Side-chain swaps in a nanobody against a probable pectate lyase C

The target is a probable pectate lyase C from Phycisphaerae: MCCVASEVWHVPTECKTIQAAIDAASDGDEVLVAKGTYVECIDFSGKTISIRSESGAKYTIIDGQEKGTVVSCVRPSSAIMEGFSIVGGAALVGGGIRIENATPIIRSCMIEFNEAGEGGGAYVSAGTPQFDNCVFSFNVADDGDGIWCVNAKPLITACIFAGDSIGYKTGEMITIRDTNSDFGACCIGETCVQTASVACYEAGGFFRGEDERCLDACPETCDEDVNEDRRVNMTDLLRVIGAFGYCP

The starting binder is a nanobody: QVQLVESGGGPVEAGGSLRLSCAASGRTFSIDAMAWFRQAPGKEREFLSVLSWSSGYASIADSVKGRFTMSRDPAKITVYLQMNGLKPEDTAVYYCAAPKGPYERKRLLNGAAYDWGQGTQVTVSS

In silico complex, binder last:
Amino acid sequence: MCCVASEVWHVPTECKTIQAAIDAASDGDEVLVAKGTYVECIDFSGKTISIRSESGAKYTIIDGQEKGTVVSCVRPSSAIMEGFSIVGGAALVGGGIRIENATPIIRSCMIEFNEAGEGGGAYVSAGTPQFDNCVFSFNVADDGDGIWCVNAKPLITACIFAGDSIGYKTGEMITIRDTNSDFGACCIGETCVQTASVACYEAGGFFRGEDERCLDACPETCDEDVNEDRRVNMTDLLRVIGAFGYCP
Amino acid sequence: QVQLVESGGGPVEAGGSLRLSCAASGRTFSIDAMAWFRQAPGKEREFLSVLSWSSGYASIADSVKGRFTMSRDPAKITVYLQMNGLKPEDTAVYYCAAPKGPYERKRLLNGAAYDWGQGTQVTVSS
């Protein structure tokens, strides 16, 4: 008989660390973390569990103390992680979060002060994770301060990238919805709009800088080369012309 | 737009401690971060720490890690720099700063990117 009852594992009252609760949990269980600072690097270990804080990201911090990737999801998993500040990561890839061949949902997290060669906040390879209602800020990497993707199709919704970048190694199409980033001048051809950098990128524009104004930010240009260093990519034309909200 | 006022500096003996404060006013709802710098006589400005306003987490420069800590009081829109184990080489003018836009670690020392306080003198005697 395989009869699974979901359990709730309380940190720190039942398990002293988040990892101890993850290790004890079975698929379908929940790990519930009280407010506080947890100095650890954690690994989901391929478990399909829900890990969430009682008090949200402002009060519940996982600090890697520069000892590695703070959150690893490198085995097939549909885990959910909700309501944490993920800080102090330092790794070659994925300072804050490293996702490989997995489909976790990272929700309502603040991914901050993480460092890597690739993906300061998060590194995503060969997966379809979701980042929902997250803030990426103060992360640093050679490539992708916020997120770096390699052969992956993350879904990014309702996130804020505050000075952090999103990037990819291959020609993957990243799905971004309702997401804000640095505000500044965005040139779509000769038309200038004040908008978030992520929205500029998604619309096929060239983001001039966070402090730029649309007074003199867009030089007269020719549009024959929409996929070069003016930050226009292959899908941007579709998005500029009518993908936004017009569905006959 | 943001006005920053430092306080808490002054003379201190070697081995002693000081707590600097920086109160922000004006358009404070736009603050993402606050930072501490110092400048010793004849030296370049040195980055010490930066704090995320949202999380309260602070990154401390390696040169003072273990001795200095940064914290905040969100109700007062104030950040603090707690300085312990002070040495004569810590003698400097200490500045509070707030980035005008999102903080970028790769551009720490671009002074034009910050709103600055007037500074407070710390003098550590031997």

Numbering is sequential along each chain, not by an antibody scheme. All structures are predicted, and every binding outcome is computed from them rather than measured.

The site spans strands and loops. The binder's CDR2 lies over target Glu112 and Phe113, while CDR1 and CDR3 meet at target Phe138. CDR3 also reaches target Glu115, Asp145, Asp182 and Glu210.

The first trial swaps Ser54 to Val and Ser55 to Asn, and predicted affinity is roughly maintained. In a different pose, Val54 rests against target Lys58 and Met110, while Asn55 keeps a hydrogen bond to target Glu112 and adds one to Ser85. These extra contacts bring no evident benefit, so the starting sequence remains the working design.

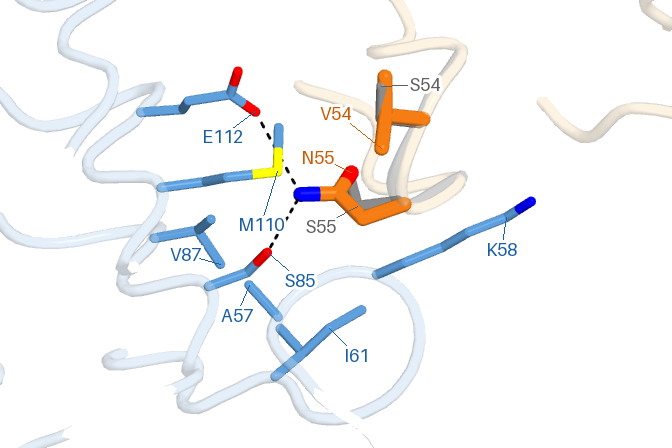
Ser54 to Val and Ser55 to Asn near target Ser85, Met110 and Glu112, with old side chains gray, new ones orange and target residues blue. Throughout, dashed lines are the polar contacts of just the one model drawn; the text follows the consensus of the predictions, so the two can differ.

By the model's reckoning, the next variant, Ser54 to Glu with Glu104 to Ser, is a stronger binder. Glu54 settles against target Met110, which serine only grazed. Ser104 removes a negative charge from beside target Asp182 and Glu210, plausibly easing repulsion. Either swap could be responsible, and both are kept.

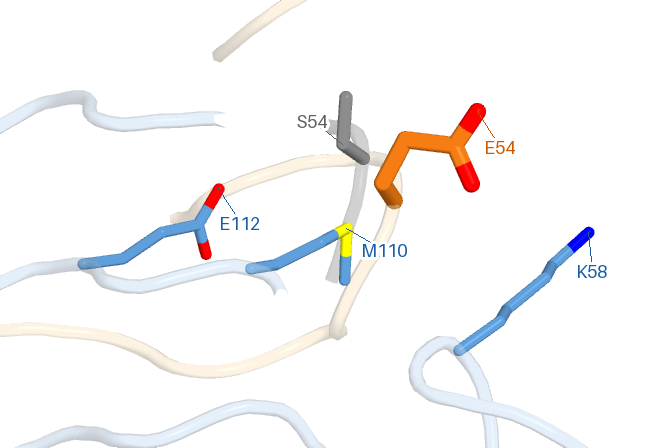
Ser54 to Glu beside target Lys58, Met110 and Glu112.

Introduced together, Ser55 to Asp, Gly101 to Ala and Tyr103 to Met severely impair predicted binding. No reliable pose emerges, and the swaps are dropped. Ser55 hydrogen-bonds to target Glu112, so an aspartate there may set two carboxylates against each other.

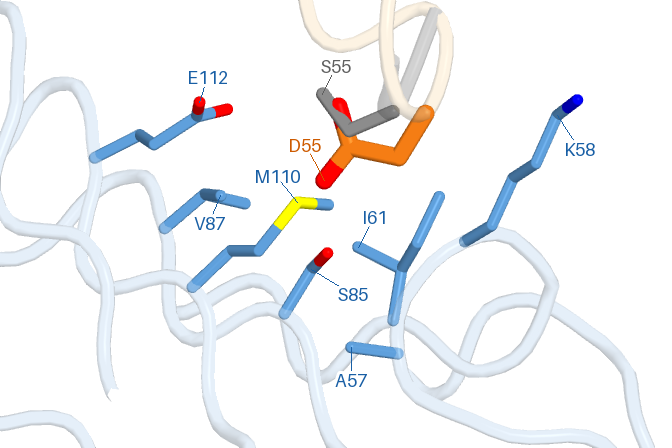
Ser55 to Asp, overlaid on the earlier pose, near target Ser85 and Glu112.

The variant with Ser52 to Arg, Pro102 to Ile and Arg105 to Gln is expected to lose much of its affinity. It cannot be placed with confidence and is discarded. Neutral glutamine cannot keep the salt bridge from Arg105 to target Glu115, although the other swaps also alter contact residues.

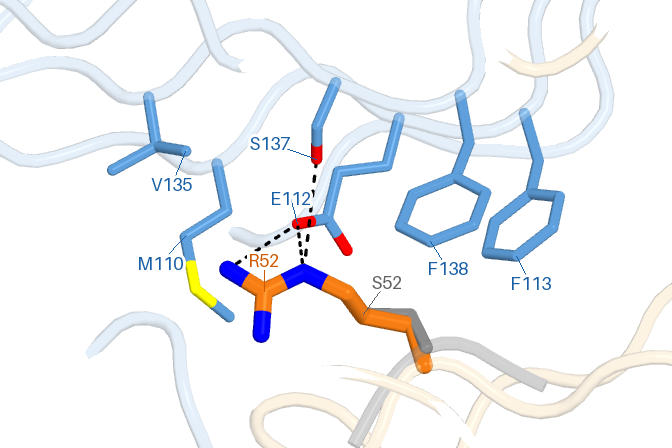
Ser52 to Arg among target Glu112, Phe113 and Phe138.

Given Lys106 to Arg and Ala113 to Gly, the nanobody is predicted to bind worse. Arg106 retains contact with target Val140, adding a hydrogen bond to the Ala141 backbone and a salt bridge to Asp145. Binder position 113 has no stable contact either way. The contacts do not explain the loss, and neither swap is kept.

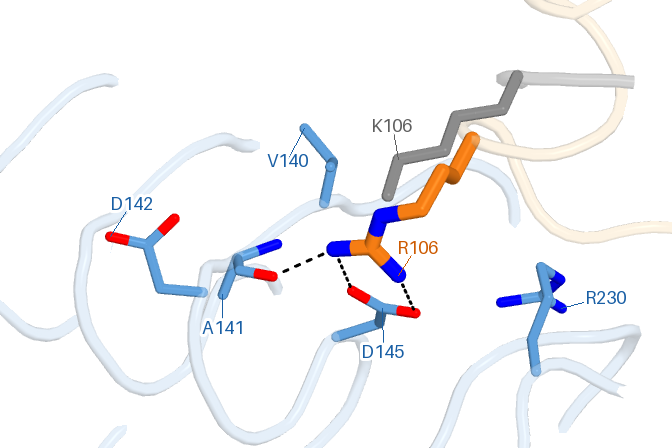
Lys106 to Arg near target Val140, Ala141 and Asp145.

Under Asp32 to Leu, Ser52 to Pro and Tyr57 to Thr, the modelled interface becomes far weaker. With no dependable pose, the cause is uncertain. Proline lacks the hydroxyl that can bond to target Glu112, and threonine probably cannot cover target Val87 and Phe113 as the tyrosine ring does. The working design stands.

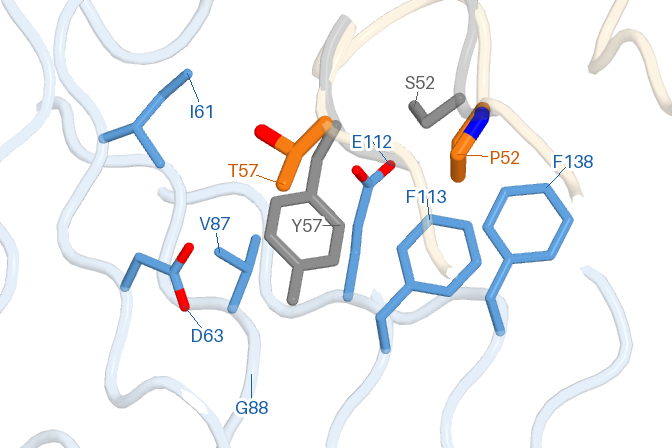
Ser52 to Pro and Tyr57 to Thr, overlaid on the earlier pose, near target Val87, Glu112 and Phe113.

Following Glu54 to Asp, Tyr57 to Ile and Pro102 to Tyr, computed affinity decreases. Asp54 still meets target Met110, Ile57 trades target Asp63 for Ile61, and Tyr102 loses proline's contact with target Glu210. Losing the aromatic ring at 57 or the rigidity at 102 may matter. All three are set aside.

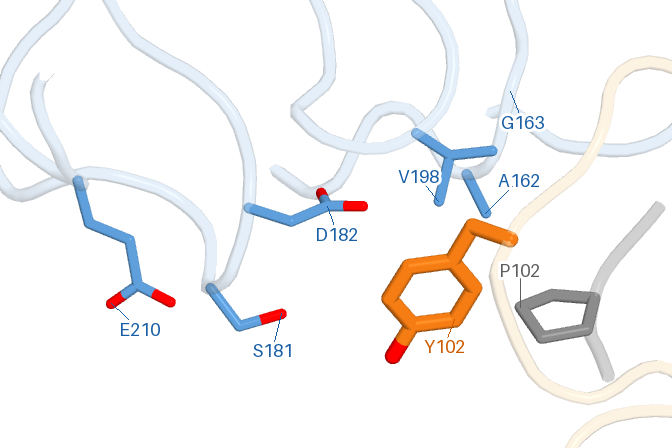
Pro102 to Tyr near target Ala162, Asp182 and Glu210.

The model rates the variant with Asp32 to Tyr, Ser52 to Arg and Ser55 to Thr a far stronger binder. The pose shifts, and Tyr32 hydrogen-bonds to target Ser137 and lies against Phe138, which aspartate scarcely reached. Arg52 forms a salt bridge with target Glu112 in place of the serines' hydrogen bonds, while Thr55 meets target Lys58 and Met110. Aromatic packing and charge pairing plausibly both help, and all three swaps are kept. Arg52 also appeared in the fourth trial, so that loss probably depended on its companions.

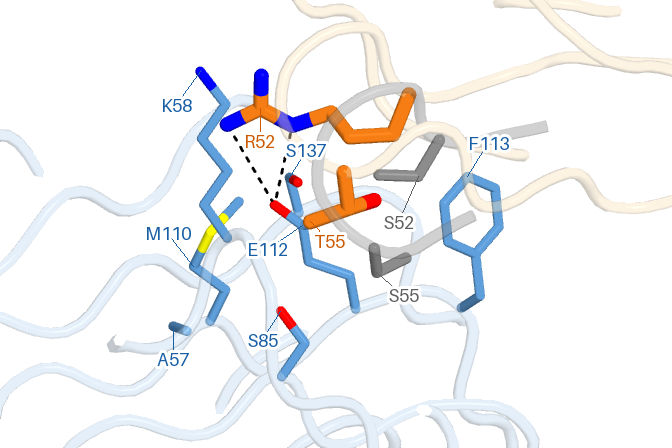
Ser52 to Arg and Ser55 to Thr near target Lys58, Met110 and Glu112.

In this new working design, Pro99 to Val, Gly101 to Ile and Pro102 to Gly impair predicted binding and are not retained. None of the new residues touches the target consistently. As the pose moves, position 102 leaves target Ala162 and Arg105 leaves target Phe138. Removing two prolines may loosen CDR3.

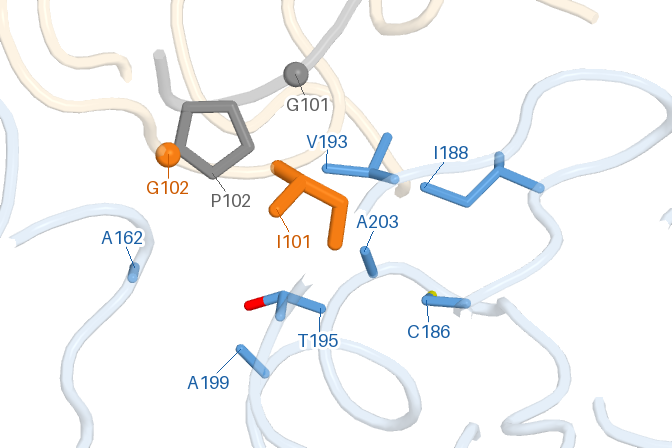
Gly101 to Ile and Pro102 to Gly, with target Ala162, Ile188 and Val193.

The variant with Gly101 to Ile and Tyr103 to Ile is expected to keep about the same affinity. Neither position makes firm contact before or after, and a shifted pose gains some contacts and loses others. Ile101 thus seems tolerable here, but the working design is unchanged.

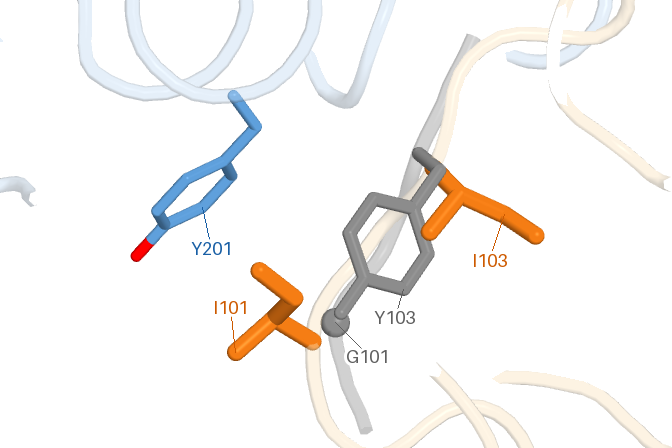
Gly101 to Ile and Tyr103 to Ile, with the old binder overlaid on the new pose, and target Tyr201.

If the binder receives Arg27 to Asn, Tyr32 to Phe and Ser59 to Lys, it is predicted to bind better. Lys59 stays against target Phe113 and adds a salt bridge to Glu66. Phe32 gives up the hydrogen bond to target Ser137 but reaches Ala162, while position 27 makes no lasting contact. Nearby, binder Tyr103 gains main-chain hydrogen bonds with target Phe138 and Ala162. The charge pair and a better-seated CDR3 may both contribute, and all three swaps are carried forward.

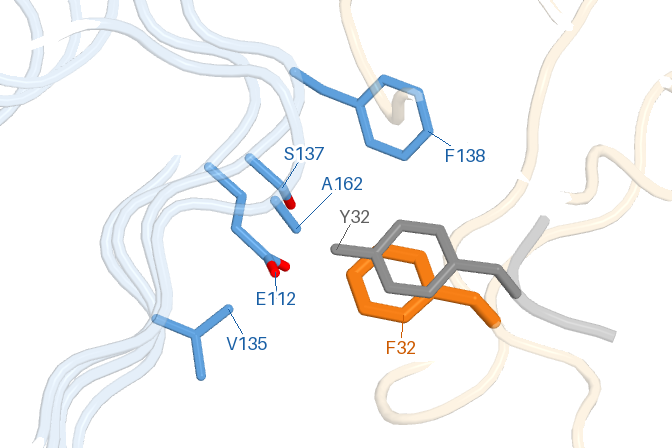
Tyr32 to Phe near target Ser137, Phe138 and Ala162.

Under Pro102 to Gly and Lys106 to Arg, the computed interface becomes much weaker. Gly102 gains a backbone hydrogen bond to target Asp182, but the pose shifts and Arg106 leaves lysine's place at target Ala141 and Asp145. Binder Arg105 moves in, abandoning target Glu115, and binder Tyr103 loses its backbone bond to target Phe138. This rearrangement may explain the loss, and both swaps are dropped.

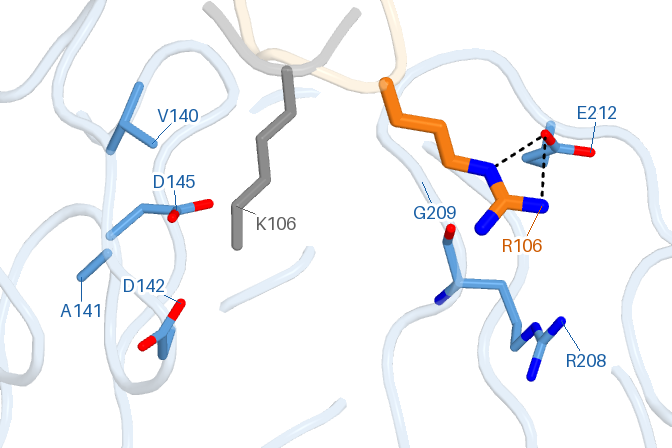
Lys106 to Arg, with target Ala141, Asp145, Arg208 and Glu212.

After Phe32 to Tyr and Pro102 to Gly, predicted affinity falls sharply. Tyr32 regains its hydrogen bond to target Ser137 but loses Ala162, and Gly102 only brushes target Glu210, where proline sat firmly. Binder Tyr103, Lys106 and Leu108 also lose packing, suggesting a less settled loop. The working design stays.

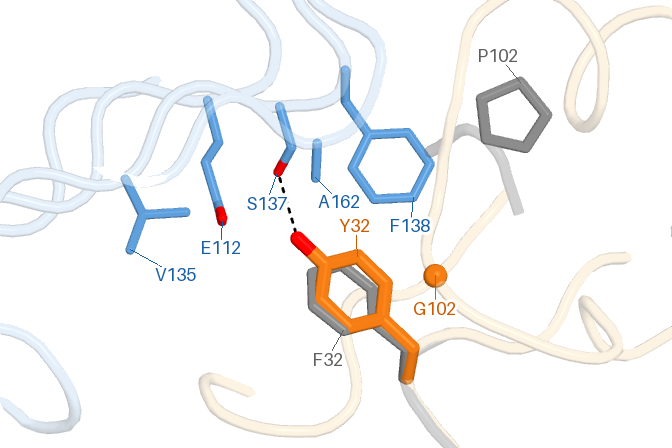
Phe32 to Tyr and Pro102 to Gly, with the old binder overlaid on the new pose, and target Ser137, Phe138 and Ala162.

By the model's estimate, combining Phe32 to Tyr, Gly101 to Ile and Pro102 to Gly gives a far weaker binder than the working design. Ile101 reaches target Ala162, but binder Tyr103 loses its main-chain bonds to the target. The added isoleucine does not rescue the other two swaps, and none is kept.

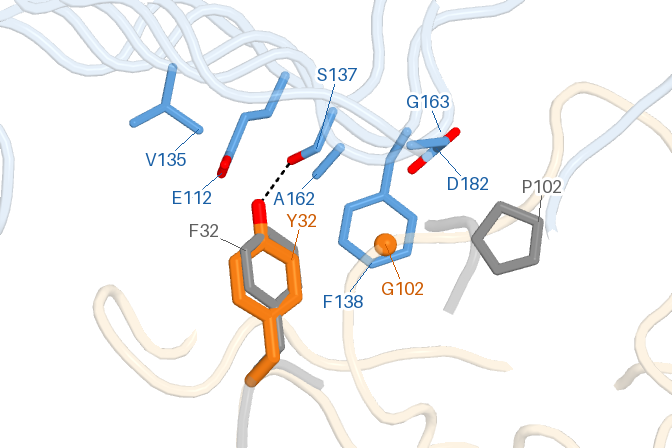
Phe32 to Tyr and Pro102 to Gly near target Ser137, Phe138 and Ala162.

The best design overall, predicted to bind far better than the start, carries Asn27, Phe32, Arg52, Glu54, Thr55, Lys59 and Ser104: QVQLVESGGGPVEAGGSLRLSCAASGNTFSIFAMAWFRQAPGKEREFLSVLRWETGYAKIADSVKGRFTMSRDPAKITVYLQMNGLKPEDTAVYYCAAPKGPYSRKRLLNGAAYDWGQGTQVTVSS

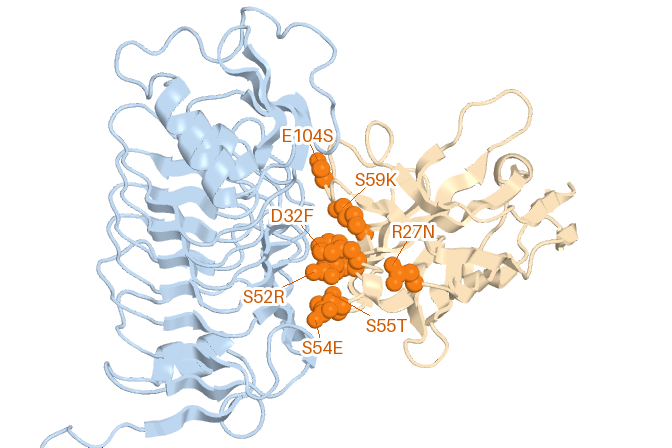
The final complex, with the target pale blue, the binder pale orange and side chains that differ from the start as orange spheres.

The predictions favor a binder that covers the target's exposed phenylalanines and answers the surrounding acids with positive charge. Binder Phe32, Ala33, Val50, Tyr103 and Leu108 gather around target Phe138, while binder Val50 and Tyr57 cover target Phe113. Binder Arg52 pairs with target Glu112, Lys59 and Lys65 with target Glu66, Arg105 with target Glu115, and Lys106 with target Asp145. Small neutral side chains appear to suit binder positions 55 and 104, where an acid would face target carboxylates.

The predictions also favor keeping the binder's Tyr57, Pro102 and Lys106, since every variant replacing one fares worse, even with arginine for lysine. Glycine at 102 is repeatedly disfavored, perhaps because CDR3 needs proline's stiffness. No swap is tested alone, so these preferences remain inferences from combinations.